# A minibinder against a bacterial FAS1-like dehydratase domain

The starting design is an 82-residue minibinder that meets its target, a bacterial FAS1-like dehydratase domain-containing protein, with a strand and a helix. All structures and binding effects described here are predicted by computation, and none is an experimental measurement.

Target sequence: MYFEELKTGQSFALAGVTITEEQVRSFAEQYDPLRLHLDEEYAKTTRFGAIIAPGVMSFMLLWKQFLKWDVFGEQTVAGKSTKIEWFAPVFVGDVLSGEARITDTRVHNAYNGIVEVTVDIYNQKGGHVIRDVTETVVARRKE

Starting design: DDDDDDSYMKVTVDVDRDGDDVHVNVKVKVSADNKDDSDFADMLAVLIAAMADADSFPGDGKHVTVTINFFYDDDDFDDFDD

Here is the predicted structure of the unmutated complex.
Amino acid sequence: MYFEELKTGQSFALAGVTITEEQVRSFAEQYDPLRLHLDEEYAKTTRFGAIIAPGVMSFMLLWKQFLKWDVFGEQTVAGKSTKIEWFAPVFVGDVLSGEARITDTRVHNAYNGIVEVTVDIYNQKGGHVIRDVTETVVARRKE
Amino acid sequence: DDDDDDSYMKVTVDVDRDGDDVHVNVKVKVSADNKDDSDFADMLAVLIAAMADADSFPGDGKHVTVTINFFYDDDDFDDFDD
């Protein structure tokens, strides 16, 4: 969609993702090799009591579900900002789902607009895990 | 190719701790030639570095926020012009 087709209040359901031991191990070994993510005996001694998933991994798995909607398509110009808040830990076996909503749109210039998308991610118990607010530069329709 | 003066990425990370809250502010300055080819892998590396500086994620009672702002050097004020 071009910028002019994107409206505040549009929403996109994010399909559920099960957090697996293999995903956590693979991601952490490559990008976040902390004992908190890789060592069960160590994790038992922490305030979490078990291995937790890397927060970035959980966010990216659900952001991928938003990207499958392909809302902006070829009109994506650039990312402008993202703000991610983590509210709760994520454990192996959790099922994360969520919703992406267009929460603001504003004209930037004759060629581009800025679209704000708010993503809220929840676990299987309805607990709020992550909020993301991302601004994307989207091409305007021009004759 | 690093000797191309149209292609660079500069990352600045600020961590501000206020009681139980941790705010990680990441500024990414990208050359104008890369604005269409932004690399999410580079963004991921920046997030991981910022998380390592913050040293922990919240379980109970703590709040961690990461903010990333991208700046493209088409002009001094982050305008997006063709």

The binder's third strand pairs with an exposed target strand, with backbone hydrogen bonds joining binder Val64, Val66, Ile68 and Phe70 to target Trp86, Ile84, Thr82 and Lys80, respectively. Alongside, the binder's second helix sets Leu44, Leu47 and Ile48 against a hydrophobic patch formed by target Tyr31, Val56 and Met60. Near the binder's C-terminus, Phe80 rests on target His108 and Val137.

Each trial edits the current lead, initially the starting design, and is compared with it.

## Trial 1: I68P

Proline replaces binder Ile68, which lies in the third strand and meets target Thr82 through both its side chain and backbone hydrogen bonding. The modelled interaction gets much weaker, and the edit is dropped.

The variant has no reliable predicted pose. Proline lacks an amide hydrogen and restricts the backbone, so it probably disrupts the strand pairing, besides removing the isoleucine side chain.

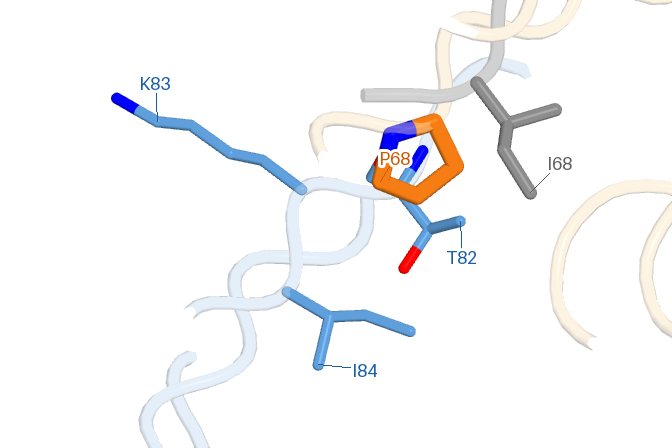
I68P, laid onto the earlier design's pose, near target Thr82, Lys83 and Ile84, with the old side chain gray, the new one orange and target residues blue. Dashes in these pictures mark polar contacts in a single prediction; only those that persist from model to model count as bonds in the text.

## Trial 2: Y72R

Further along that strand, binder Tyr72 leans on target Ala78 and hydrogen-bonds to the backbone of target Gly79. With arginine in its place, the modelled interaction weakens, so tyrosine stays.

Again the binder cannot be placed with confidence. Arginine can donate hydrogen bonds, but its flexible, charged side chain may be a poor substitute for a flat ring over this small nonpolar surface.

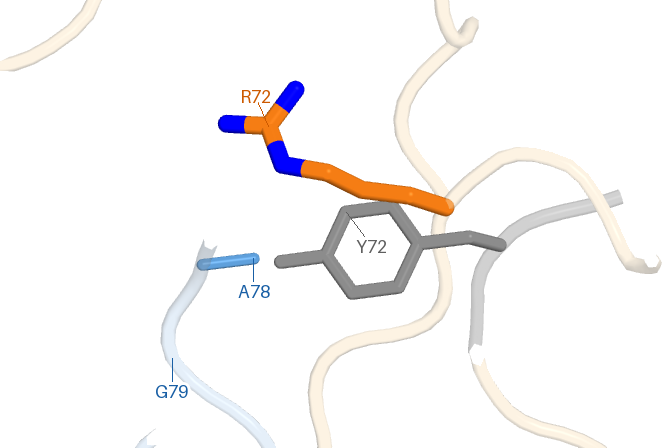
Y72R beside target Ala78 and Gly79.

## Trial 3: P58R

Binder Pro58, toward the end of the second helix, touches target Trp86 and is changed to arginine. The modelled interaction gets stronger, and this variant becomes the current lead.

Arg58 keeps the tryptophan contact while the pose shifts. Binder Asp55 now lies against target His37 and hydrogen-bonds to it, although it also approaches the like charge of target Asp32. The backbone bond between binder Val64 and target Trp86 is lost. Removing proline may let the helix settle differently, so the benefit could come as much from repositioning as from arginine itself.

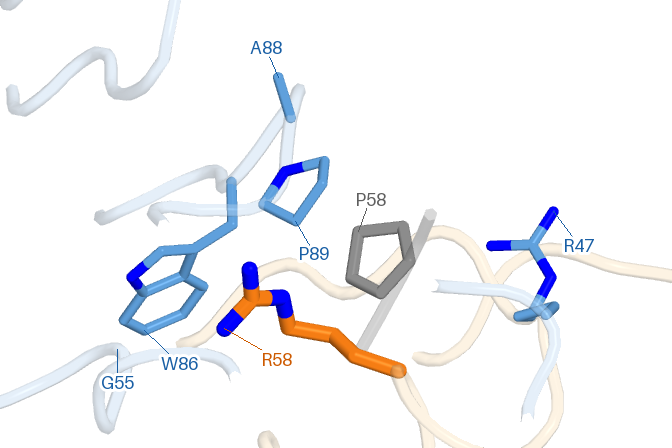
P58R with target Arg47, Gly55, Trp86, Ala88 and Pro89.

## Trial 4: M51A

In the middle of the same helix, binder Met51 contacts target Val56. Trimming it to alanine makes the modelled interaction much stronger, and M51A joins P58R in the current lead.

Ala51 still reaches target Val56 and now touches target Asp32 too. Binder Val64 regains its backbone bond to target Trp86 and also nestles against that residue, while binder Asp39 meets target Thr76. Methionine was probably too bulky here: a small, helix-favoring residue may let both helix and strand seat more closely.

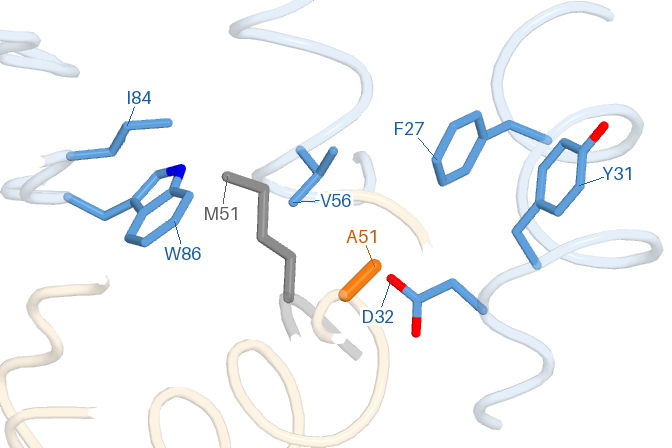
M51A among target Phe27, Tyr31, Asp32, Val56, Ile84 and Trp86.

## Trial 5: F70M

In the current lead, Phe70 of the third strand rests on target Lys80 and shares backbone hydrogen bonding with it. Exchanging it for methionine strengthens the modelled interaction, and the edit is carried forward.

Met70 preserves both interactions and also contacts target Gly79. Binder Phe40 gains contact with target Gly79 and Thr136, while binder Asp39 leaves target Ala78. A slender, flexible side chain plausibly follows the target backbone better than a ring does and leaves room for Phe40.

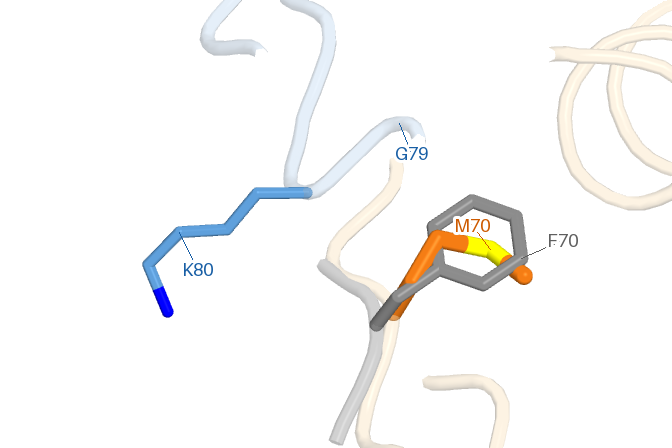
F70M next to target Gly79 and Lys80.

## Trial 6: V66I

Binder Val66 pairs with the backbone of target Ile84 and touches target Trp86. Lengthening it to isoleucine leaves the modelled interaction about the same, and valine is retained.

Ile66 makes the same contacts. Both residues are beta-branched and suit a strand, and the extra carbon apparently finds nothing useful to fill.

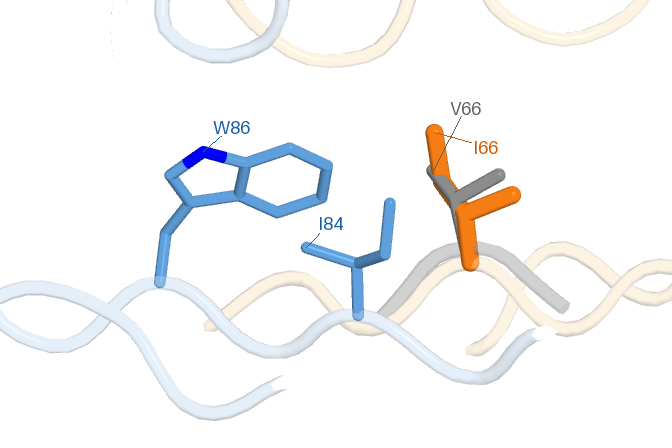
V66I alongside target Ile84 and Trp86.

## Trial 7: A54L

Binder Ala54, in the second helix, has no consistent contact with the target. When it becomes leucine, the modelled interaction gets far weaker, and the current lead stands.

Leu54 makes no lasting target contact either, but binder Phe40 loses touch with target Thr136. The contacts do not explain so large an effect, though the added bulk might disturb the binder's own packing.

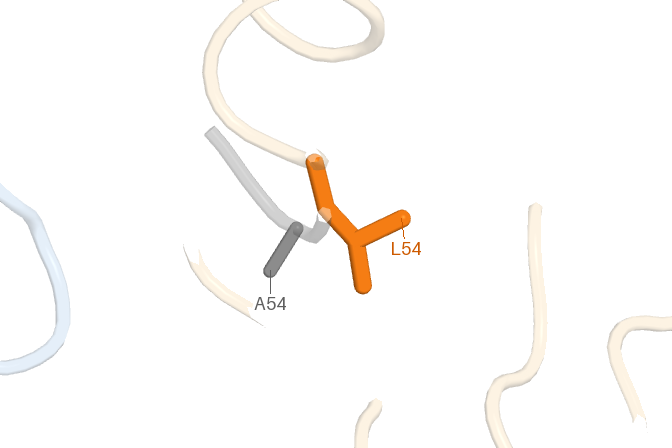
A54L, with no target residue close enough to be drawn.

## Trial 8: I68S

Serine now takes the place of binder Ile68, the strand residue that lies against target Thr82 and pairs with its backbone. The result is a much weaker modelled interaction, so isoleucine remains.

No dependable pose emerges. Serine, unlike proline, keeps the amide hydrogen, so that alone is not enough. Both replacements remove a large, beta-branched hydrophobic side chain, which probably holds the strand in shape and supports it against the target.

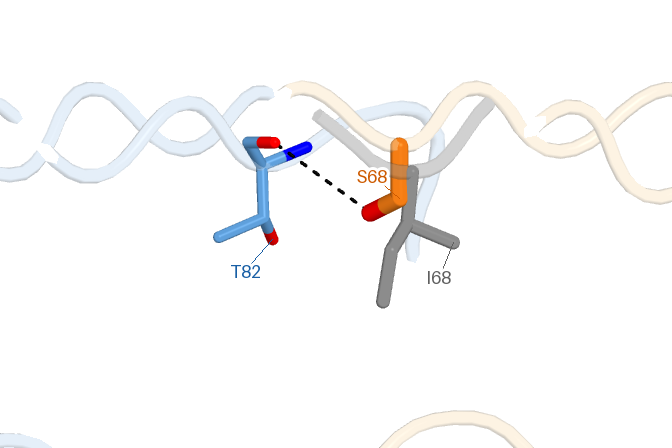
I68S opposite target Thr82.

## Trial 9: V26I

Binder Val26 belongs to the second strand and makes no regular target contact. Substituting isoleucine has no appreciable effect on the modelled interaction, and the edit is not kept.

Ile26 likewise stays clear of the target. The fold seems to accommodate this conservative change without altering the binding face.

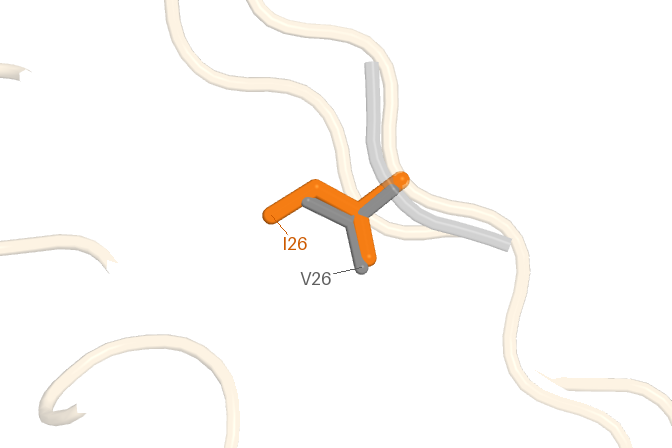
V26I, with no target residue near enough to be shown.

## Trial 10: M70L

Binder Met70, which touches target Gly79 and Lys80 and pairs with the latter's backbone, is changed to leucine. The modelled interaction weakens sharply, and methionine stays.

Leu70 holds on to target Lys80 but loses Gly79. Binder Phe40 parts from target Leu67 and Thr136, and binder Ile48 from target Met60. Leucine and phenylalanine both branch at the gamma carbon, whereas methionine is unbranched, which suggests that shape matters here beyond simple hydrophobicity.

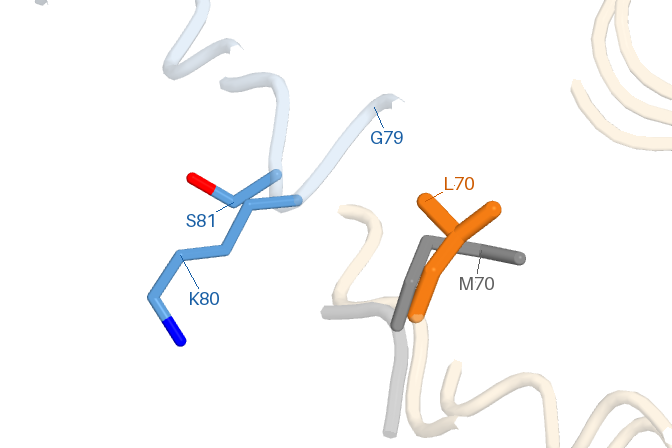
M70L near target Gly79, Lys80 and Ser81.

## Trial 11: D60A

At the end of the second helix, binder Asp60 only grazes target Arg47. With alanine there, the modelled interaction is essentially unchanged, and the current lead keeps its aspartate.

Ala60 has no persistent target contact, and binder Asp55 slips off target Pro54. Although aspartate and arginine carry opposite charges, this marginal pairing appears to contribute little.

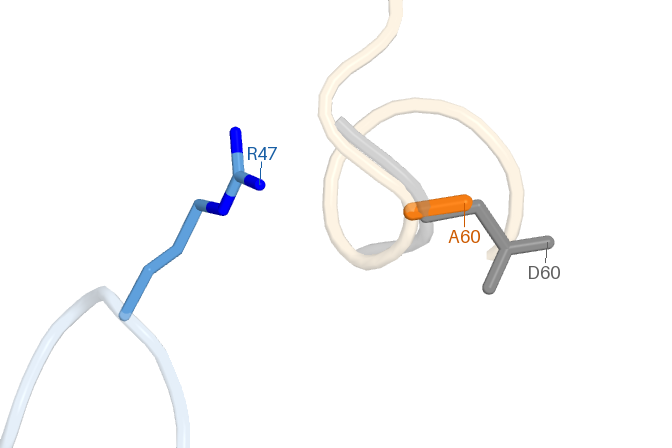
D60A in the vicinity of target Arg47.

## Trial 12: G59A

Its neighbor, binder Gly59, brushes target Leu36, Arg47 and Phe48. Adding a methyl group to make alanine leaves the modelled interaction much weaker, and the edit is discarded.

Ala59 does settle against target Leu36, and binder Leu44 gains target Met60. However, binder Phe40 loses target Leu67, Gly79 and Thr136. Glycine may allow a close approach or a backbone conformation that alanine cannot, so that a local contact comes at the expense of the fit at the helix's other end.

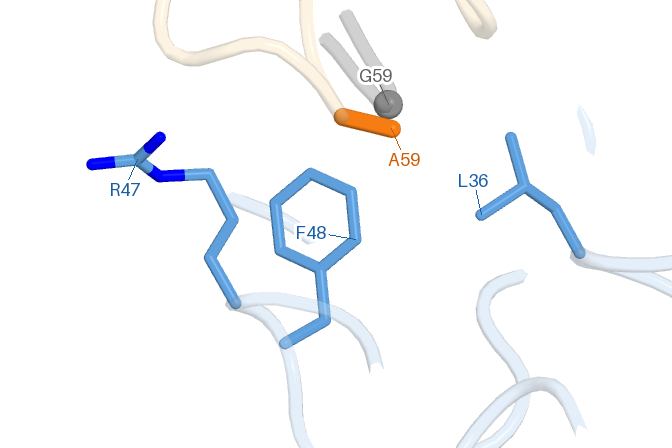
G59A facing target Leu36, Arg47 and Phe48.

## Trial 13: T65W

Binder Thr65, in the third strand, lies against target Lys83 and is replaced by tryptophan. The modelled interaction becomes far weaker, so threonine is retained.

Trp65 spans target Lys83 and Glu85, but binder Val64 no longer rests on target Trp86, nor binder Phe40 on target Leu67. A bulky ring beside these charged residues probably nudges the strand out of position, giving up better hydrophobic packing elsewhere.

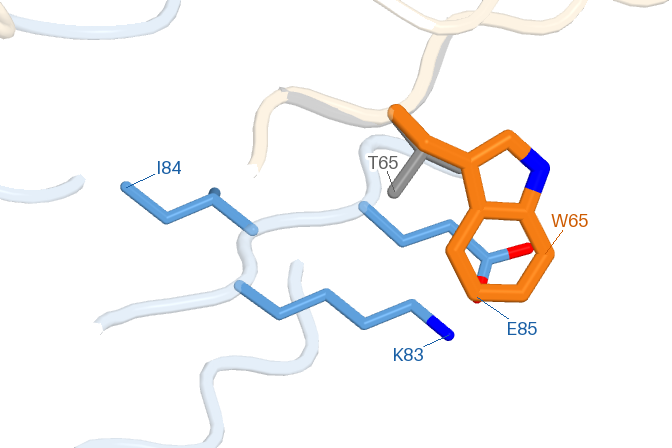
T65W across from target Lys83, Ile84 and Glu85.

## Trial 14: I48V

Binder Ile48 projects from the second helix onto target Phe27, Tyr31 and Met60. Shortening it to valine makes little difference to the modelled interaction, and the current lead is unchanged.

Val48 reaches the same residues. This patch appears to accept either branched hydrophobic side chain.

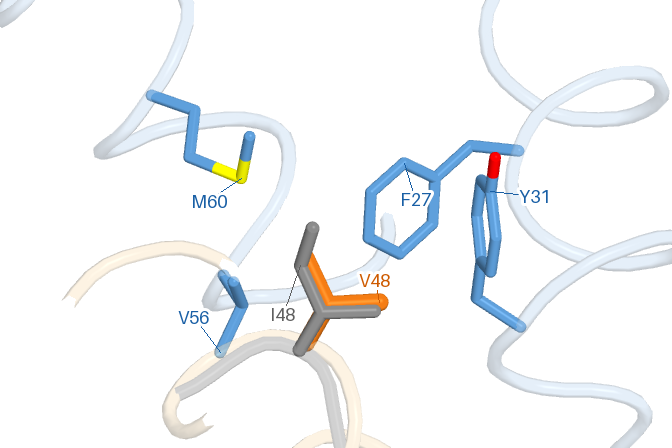
I48V amid target Phe27, Tyr31, Val56 and Met60.

## Trial 15: F77D

In the binder's third helix, Phe77 covers target Val77, Ala78 and Val137. Changing it to aspartate weakens the modelled interaction, and the edit is set aside.

Asp77 maintains no contact with the target. A short, charged side chain favors water, so the likely cost is the loss of an aromatic cover over this nonpolar patch.

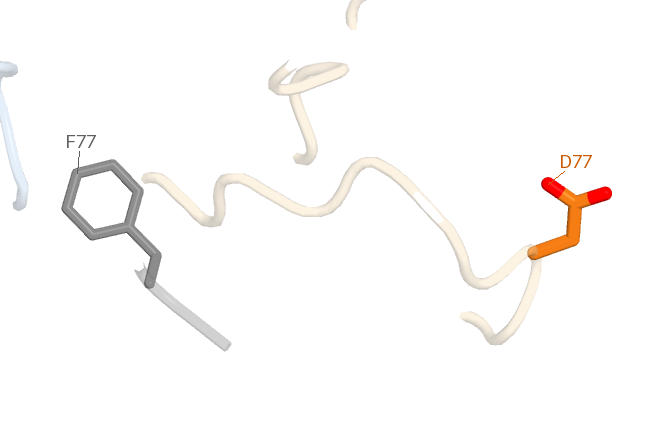
F77D, with the old binder laid onto the new pose and no target residue close enough to be drawn.

## Trial 16: D81S

Binder Asp81, in the C-terminal loop, has no stable target contact. The modelled interaction holds about level when it becomes serine, and the edit is not adopted.

Ser81 does not engage the target either, so the charge at this position seems to matter little.

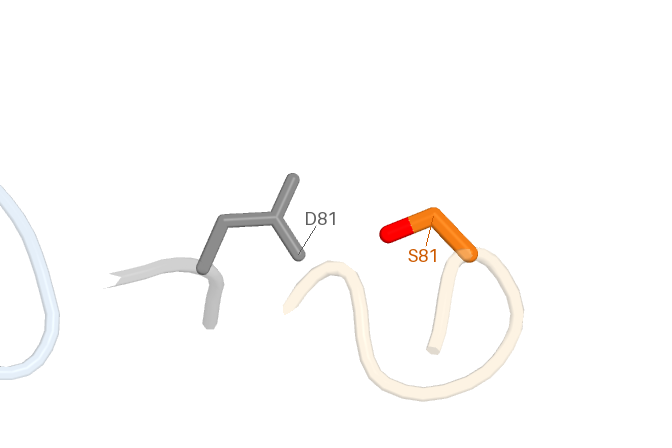
D81S, with the old binder laid onto the new pose and no target residue within drawing range.

## The resulting design

The best design overall carries M51A+P58R+F70M. Its modelled interaction is much stronger than that of the starting design, and its interface is predicted with confidence.

Final sequence: DDDDDDSYMKVTVDVDRDGDDVHVNVKVKVSADNKDDSDFADMLAVLIAAAADADSFRGDGKHVTVTINMFYDDDDFDDFDD

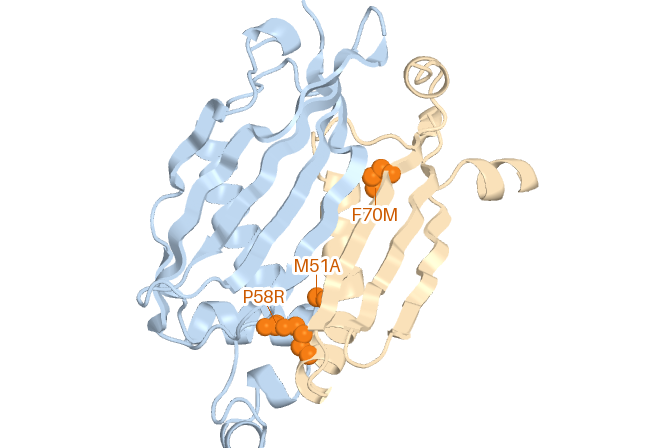
The whole final complex, with the target pale blue, the binder pale orange and the side chains that differ from the start as orange spheres.

## What this target wants from a binder

The predictions favor a binder strand paired with the target's edge from Lys80 to Trp86, through binder positions 64, 66, 68 and 70. They prefer isoleucine to proline or serine at 68, and unbranched methionine to phenylalanine or leucine at 70. Valine or isoleucine serves at 66, while 65 does better with compact threonine than with tryptophan.

Beside that strand, they favor a closely seated helix, with binder Leu47 and either isoleucine or valine at 48 covering the hydrophobic surface around target Phe27, Tyr31, Val56 and Met60. Small residues suit binder positions 51, 54 and 59, and arginine is preferred to proline at 58, beside target Trp86.

Aromatic side chains complete the predicted interface: binder Tyr72 and Phe77 cover the region around target Ala78, and binder Phe40 reaches target Leu67, Gly79 and Thr136. The predictions argue against charged replacements at 72 and 77, and against bulk that gains a local contact while loosening the wider fit, a loss that repeatedly shows at binder Phe40.